The target is a DUF192 domain-containing protein. The site is a set of strands and adjoining loops, where hydrophobic side chains lie among polar and charged ones, many of them acidic.

Target sequence: MKKILFLILLMSLTACTTADKNFVDINNKRIQVEVVDTAEAQYRGLSNRENLCQDCGMLFVFGDKQMRTFVMRDMKFSLDIIWIDEDKIIKIDKSLLPEGPDPINKYSSKEPVDYVLEVEAGFADKNNIKIGDEVNF

The starting binder is a nanobody (VHH): QVQLVESGGGLVQAGGSLRLSCAASGSQFALATLGWYRQAPGKQRELVATIKGPGKTKYADSVKGRFTISRDNAKNTVYLQMNSLKPEDTAVYYCRHSYKVLGEPVDYWGQGTQVTVSS

Predicted complex (target, then binder):
């Protein structure tokens, strides 16, 4: 009696990492960024995330320059917000506290911006990042 | 680290259209400045169009209103839609990927795709 051998095809996960890695450099500090350039991804932001990895951030990319207003909706950790006009930092809001689903504090760029970088609170001070610094990408 | 592969070139009659594609692999696609350049026989390579990360575009005067650059970051692809083609658009078209690392420029170029516009 020949036993029929069922060959179970083990799916070998050849991790073909086609995911694009993106970076920004400020003051010789390389920051790996998750780029958010859709309305849905920008609205969600870092909401409900436990943390950011070391030297990581979220870069909001807008198709136009406008005054922008950010909130700390559904955040689990504090942020620094770095407001960028083309390649220059024009404003930094430091150590923003987490809020729930109905945030009351609003943070404005005060001037038109086309990028916003979110990093963990204290990152700007730790790396001596200041208004007027150049952002390379 | 970045590899660029152009496609979509070919032979077309004057007044026709072509769409070039450039597929990128590697890093920094979403934030890089992407562009199309062309080189006709016996001429220097010249800018055709660029598109920045936020989507801001720039065009050579000779192609304004006829060519459109676009990017699809989900597919790591940049496109050049070429309408109302003229014989003087005949060239090898090159894709360019440009960004900075710690203030230093880094450029990558594709191998080129031939576009030939017959009269």
């Amino acid at each position: 009696m020949k036993k029929i051998l069922f060959l179970i095809l083990l799916m070998s996960l050849t991790a073909c990492t086609t995911a694009d890695k993106n970076f920004v450099d400020i003051n010789n500090k390389r920051i790996q960024v998750e780029v958010v350039d859709t309305a849905e991804a920008q609205y969600r932001g870092l909401s409900n995330r436990e943390n950011l990895c070391q030297d990581c951030g979220m870069l909001f990319v807008f198709g136009d320059k406008q005054m922008r207003t950010f909130v700390m909706r559904d955040m689990k950790f504090s942020l620094d917000i770095i407001w960028i006009d083309e390649d220059k930092i024009i404003k930094i809001d430091k150590s923003l506290l987490p809020e729930g689903p109905d945030p009351i504090n609003k943070y404005s760029s005060k001037e038109p911006v086309d990028y916003v970088l979110e990093v963990e609170a204290g990152f700007a001070d730790k790396n001596n990042i200041k208004i007027g610094d150049e952002v390379n990408f | 680290q970045v590899q660029l592969v152009e496609s979509g070139g070919g032979l077309v009659q004057a007044g026709g259209s072509l769409r070039l594609s450039c597929a990128a692999s590697g890093s920094q696609f979403a934030l890089a400045t992407l562009g199309w350049y062309r080189q006709a026989p016996g001429k220097q390579r010249e800018l055709v169009a660029t598109i920045k990360g936020p989507g801001k575009t720039k065009y050579a005067d000779s192609v304004k209103g006829r060519f459109t650059i676009s990017r699809d970051n989900a597919k790591n692809t940049v496109y050049l839609q070429m309408n109302s083609l003229k014989p003087e658009d005949t060239a090898v078209y090159y894709c360019r990927h440009s960004y900075k690392v710690l203030g230093e420029p880094v450029d990558y170029w594709g191998q080129g795709t031939q576009v030939t516009v017959s009269s």

Every structure and every effect on binding described here is predicted by computation, not measured. Residues are numbered sequentially along each chain, and the binder's three variable loops are CDR1, CDR2 and CDR3. Each round edits the working design, the best binder so far.

## Round 1

What do F29Y, P54S, K100T and L102I do together? The backbones of binder F29 and L102 hydrogen-bond to target D20 and D25, respectively. P54 rests on target V61 and Y115, K100 on target N136, and L102 on target D25 and N28.

Result: They are predicted to diminish binding greatly and are dropped. No reliable pose emerges, so contacts cannot explain the loss.

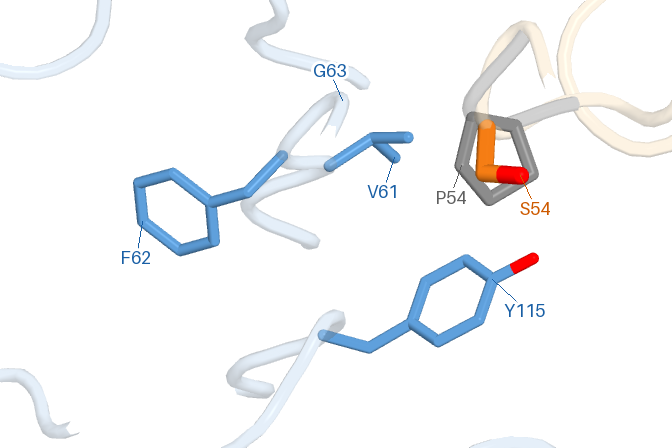
P54S is laid onto the earlier pose near target V61 and Y115, with the old side chain gray, the new one orange and target residues blue. Dashes in these pictures mark polar contacts in a single prediction; the discussion ignores those that don't recur across predictions.

## Round 2

How do S27Q, L31Y and P54R fare? In CDR1, S27 touches target K21, and L31 sits against target N22, V35, L59 and F137. In CDR2, P54 meets target V61 and Y115.

Result: Predicted binding diminishes sharply, and the starting design stays. The variant cannot be placed with confidence; its larger side chains may crowd the interface.

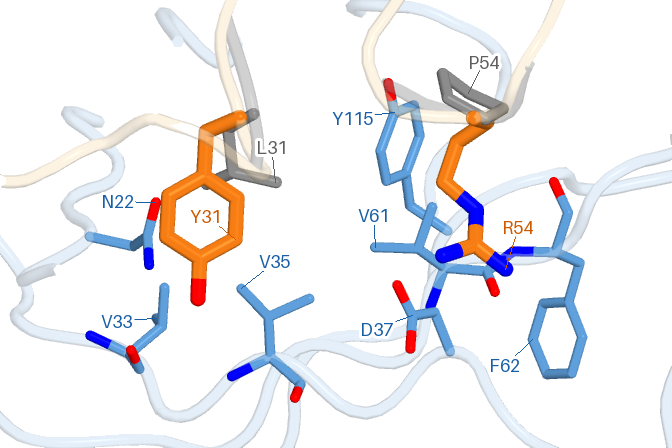
L31Y and P54R are overlaid on the earlier pose near target V35, V61 and Y115.

## Round 3

What comes of K56R alone? This CDR2 lysine has no lasting contact with the target.

Result: The edit is predicted to boost binding and is kept. R56 forms a salt bridge with target D114, probably helped by arginine's reach and broad charged group. Binder N76 gains a hydrogen bond to target D20 and binder Y99 meets target F23, while the backbones of binder Q28 and F29 release target D20.

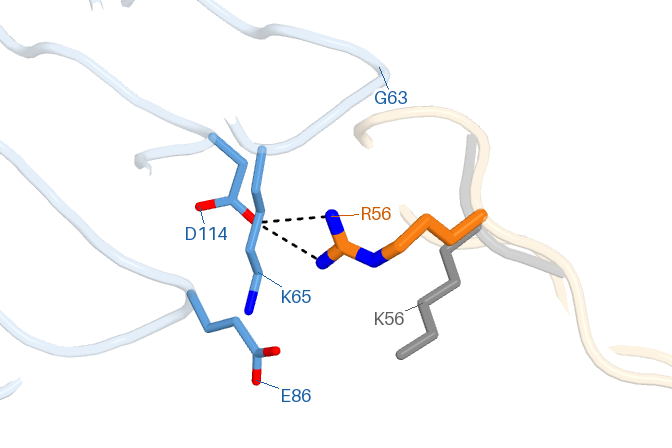
K56R is shown with target K65, E86 and D114.

## Round 4

What follows from S27Y, L31T, P54T and R56P? S27 grazes target D20, K21 and F23, and L31 contacts target N22, V35, L59 and F137. P54 lies on target V61 and Y115, and R56 pairs with target D114.

Result: The set is predicted to diminish binding severely and is discarded. T31 retains only target F137, P56 loses the salt bridge, and binder Y99 leaves target F23. These losses seem to outweigh the gains, which include Y27 against target K21 and F23, and T54 against target D114.

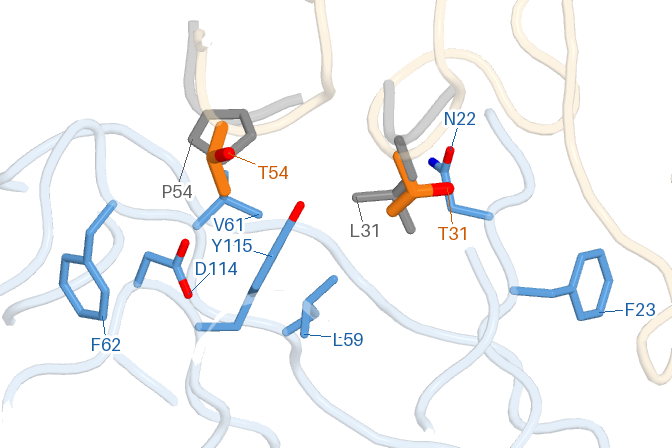
L31T and P54T appear with target N22, L59, D114 and Y115.

## Round 5

Does P54V make a difference? The CDR2 proline leans on target V61 and Y115.

Result: Predicted binding is essentially unchanged, so proline stays. Valine keeps those contacts and adds target F62 and D114. Another compact nonpolar residue apparently fits, but touching more residues need not help.

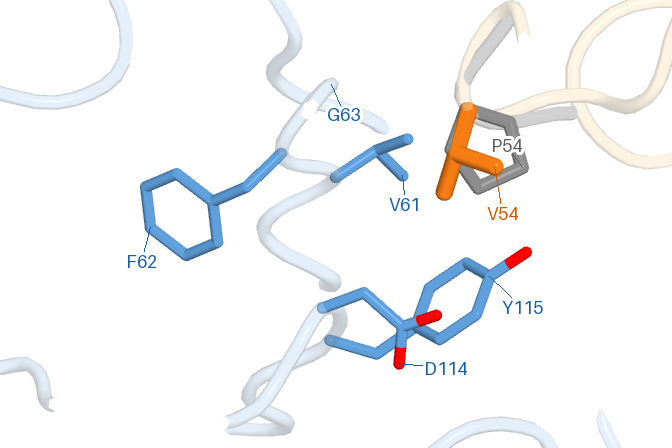
P54V is shown beside target V61, F62, D114 and Y115.

## Round 6

What about S27D, F29Y, L31F and R56A? S27 brushes target D20, K21 and F23, and F29 skims target N22. L31 occupies the target patch around V35, L59 and F137, and R56 bridges to target D114.

Result: Binding is predicted to diminish steeply, and none is kept. No dependable pose is found. Alanine cannot form the salt bridge and phenylalanine may fit the patch poorly, but their effects cannot be separated.

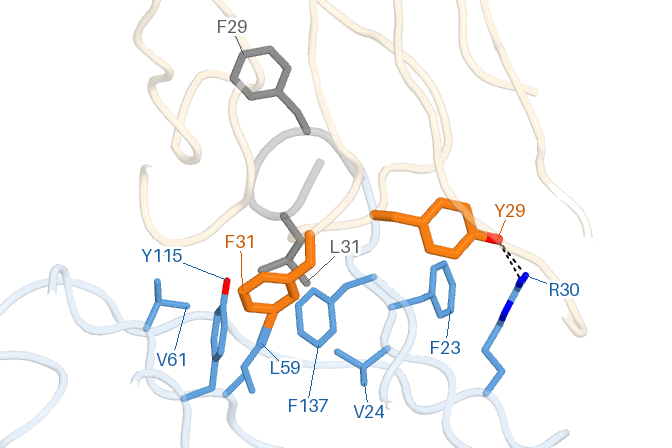
L31F and F29Y appear with target F23, L59, Y115 and F137.

## Round 7

How does the design respond to G26Y, F29V and R56S? In CDR1, G26 and F29 lightly touch target D20 and N22, respectively, while R56 in CDR2 pairs with target D114.

Result: These edits are predicted to diminish binding greatly and are set aside. The pose is uncertain, though losing arginine's charge or glycine's flexibility could contribute.

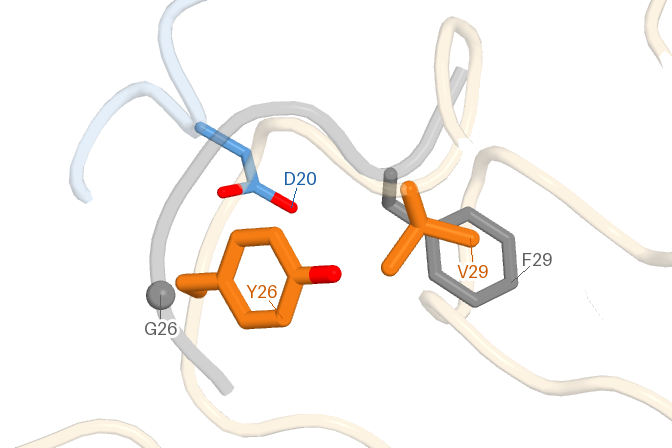
G26Y and F29V are laid onto the earlier pose beside target D20.

## Round 8

What happens with A30M, K52N and L102N? The A30 backbone in CDR1 hydrogen-bonds to target N22, K52 in CDR2 has no stable partner, and L102 in CDR3 rests on target N28.

Result: Together they are predicted to boost binding, and all enter the working design. M30 keeps the backbone bond and lies against target N22 and V35. N102 hydrogen-bonds to target N28, while N52 remains unengaged. The added nonpolar contact and the polar pairing may both help, but neither is tested alone.

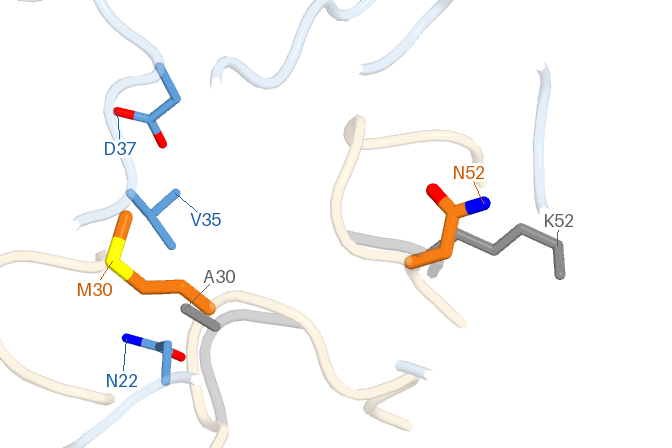
A30M and K52N are shown with target N22, V35 and D37.

## Round 9

What does Q28G do? This CDR1 glutamine makes a backbone-to-backbone hydrogen bond with target K21. Its side chain lies on target F23 and hydrogen-bonds to that residue's backbone.

Result: The edit is predicted to diminish binding sharply, so glutamine stays. Glycine keeps only the bond to target K21. Binder M30 also loses target N22, and binder Y99 loses target F23, suggesting that glutamine steadies its neighbours as well as gripping the target.

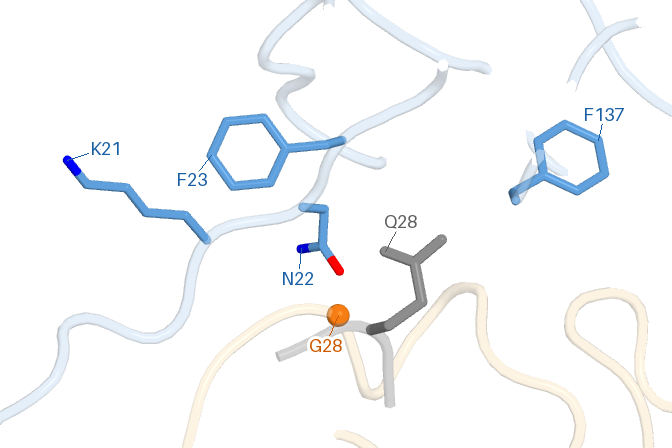
Q28G appears beside target K21, N22 and F23.

## Round 10

What is the effect of G53S, P54A, G55R and Y99H? In CDR2, G53 grazes target V61, P54 sits on target V61 and Y115, and G55 has no regular partner. In CDR3, Y99 contacts target F23.

Result: The combination is predicted to boost binding and is carried forward. S53 hydrogen-bonds to target Y115, R55 forms a salt bridge with target D37, and binder N102 settles against target D25 and N28. A54 and H99 make only glancing contact. The new polar links plausibly outweigh the lost packing, though the credit cannot be divided.

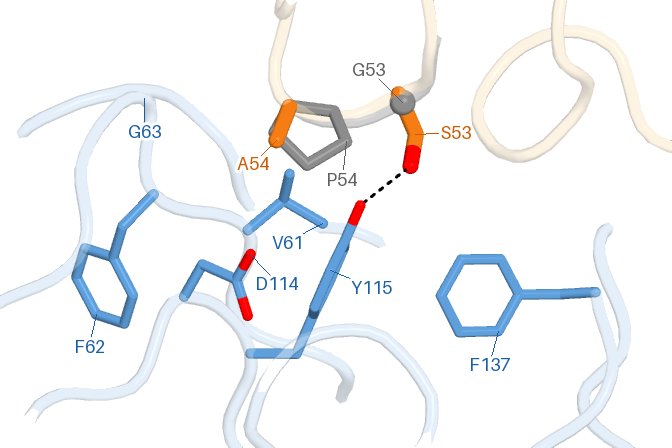
P54A and G53S are shown with target V61, F62, G63 and Y115.

## Round 11

Where do S27Y, L31S and V101I lead? S27 skims target K21, L31 covers the target patch around V35, L59 and F137, and V101 in CDR3 brushes target D25 and R30.

Result: Predicted binding diminishes greatly, and the working design stands. There is no trustworthy pose, but serine may be too small and polar for that patch.

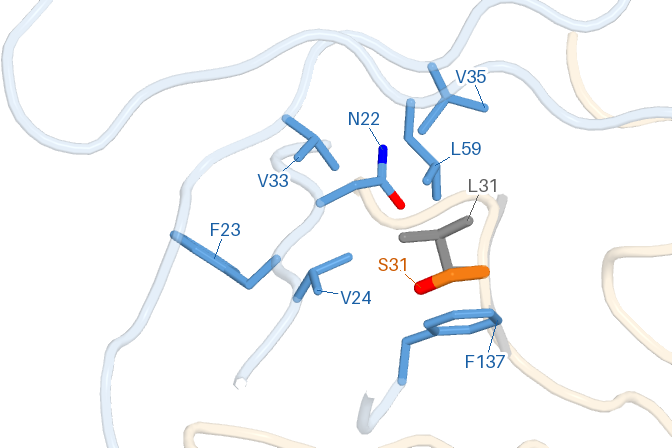
L31S is overlaid on the earlier pose among target N22, V35, L59 and F137.

## Round 12

How does S27T fare alone? This CDR1 serine only just reaches target K21.

Result: It is predicted to diminish binding, so serine remains. Threonine sits more fully against target K21, which does not explain the decline.

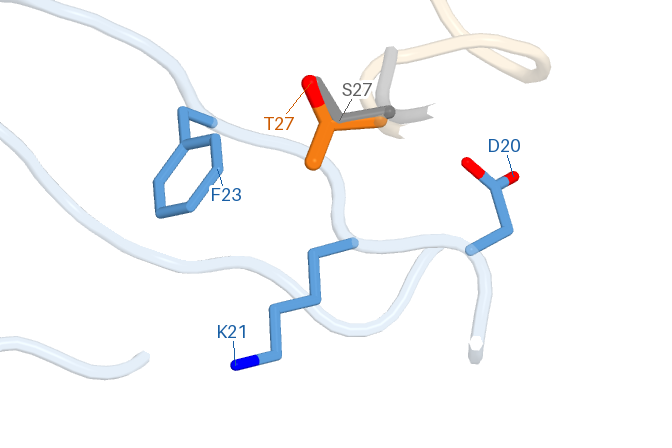
S27T is shown with target D20, K21 and F23.

## Round 13

What does L31Q do by itself? The CDR1 leucine nestles against target N22, V35, L59 and F137.

Result: This edit is predicted to diminish binding severely and is dropped. No reliable pose emerges. Glutamine is close to leucine in size, so its polar amide probably suits this largely hydrophobic patch poorly. Together with the other replacements, this suggests a need for both leucine's shape and its nonpolar character.

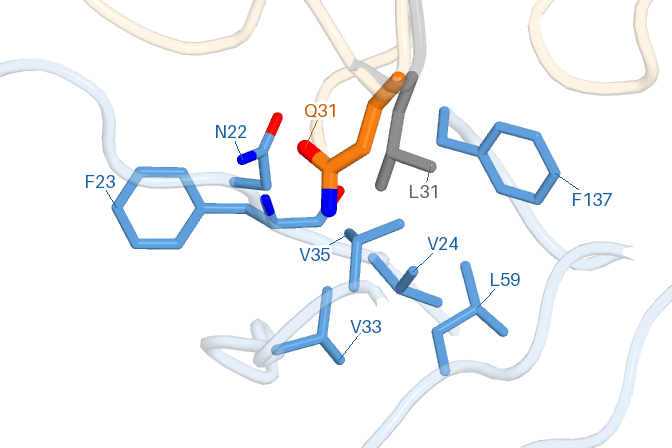
L31Q is laid onto the earlier pose among target N22, V35, L59 and F137.

## Round 14

What comes of Q28D, L31Y, S53Y and K100N? Q28 holds target K21 and F23, L31 fills the hydrophobic patch, and S53 hydrogen-bonds to target Y115. K100 touches target N136 and by now forms a salt bridge with target E134.

Result: Binding is predicted to diminish greatly, and the edits are discarded. The pose is unresolved, and with so many contacts altered, no single cause can be identified.

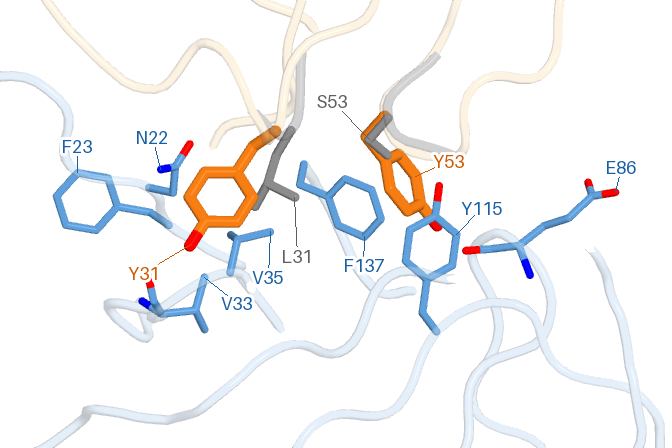
L31Y and S53Y are overlaid on the earlier pose near target V35, Y115 and F137.

## Round 15

What do G26Y, S27F, K100G and N102D bring? G26 and S27 graze target D20 and K21, respectively. In CDR3, K100 engages target E134 and N136, and N102 lies against target D25 and N28.

Result: They are predicted to diminish binding steeply and are not kept. The variant has no convincing placement. Removing a positive charge and adding a negative one near target E134 and D25 may be partly responsible.

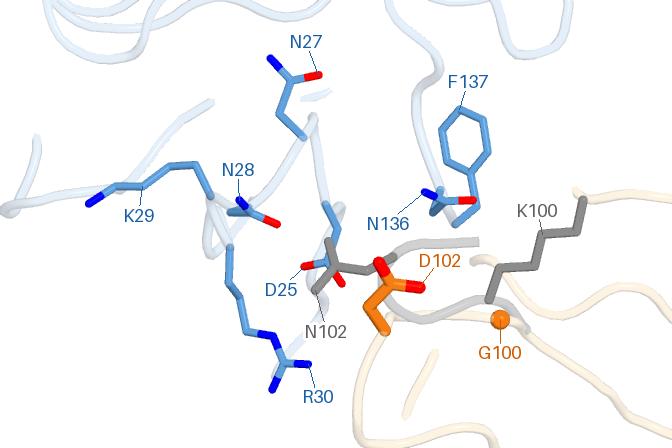
N102D and K100G appear with target D25, N28 and N136.

## What the target wants

The best design is the one from round 10, carrying A30M, K52N, G53S, P54A, G55R, K56R, Y99H and L102N. Together these edits are predicted to boost binding greatly over the start, and the interface is modelled with confidence.

Final sequence: QVQLVESGGGLVQAGGSLRLSCAASGSQFMLATLGWYRQAPGKQRELVATINSARRTKYADSVKGRFTISRDNAKNTVYLQMNSLKPEDTAVYYCRHSHKVNGEPVDYWGQGTQVTVSS

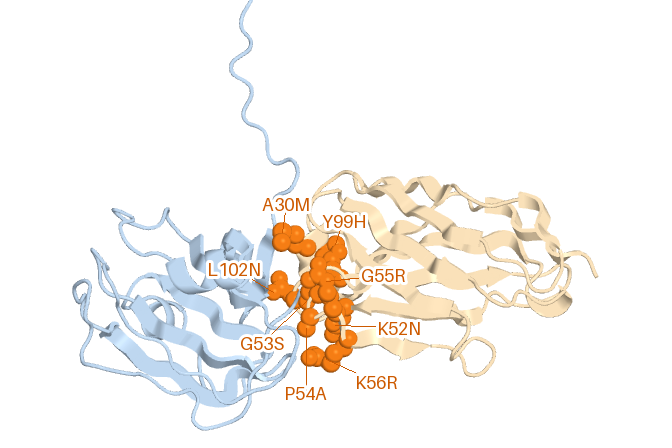
The final complex is shown with the target pale blue, the binder pale orange and side chains that differ from the start as orange spheres.

In CDR1, the predictions favor leucine at binder position 31, against target V35, L59 and F137, and glutamine at 28, hydrogen-bonded to the backbone of target K21 and F23. Single edits support both. Binder M30 adds nonpolar contact with target V35.

Around this core, they favor positive side chains facing acidic ones: binder R56 with target D114, binder R55 with target D37, and binder K100 with target E134. Of these, only R56 is tested alone. Small polar residues complete the interface, with binder S53 at target Y115, binder N102 at target D25 and N28, and the binder's framework N73 and N76 at target D37 and D20.

Binder position 54 appears to tolerate compact nonpolar residues. The predictions argue against threonine at 27, glycine at 28 and a polar residue at 31. On the weaker evidence of combined edits, they also disfavor an aromatic ring at 31 and the loss of positive charge at 56 or 100.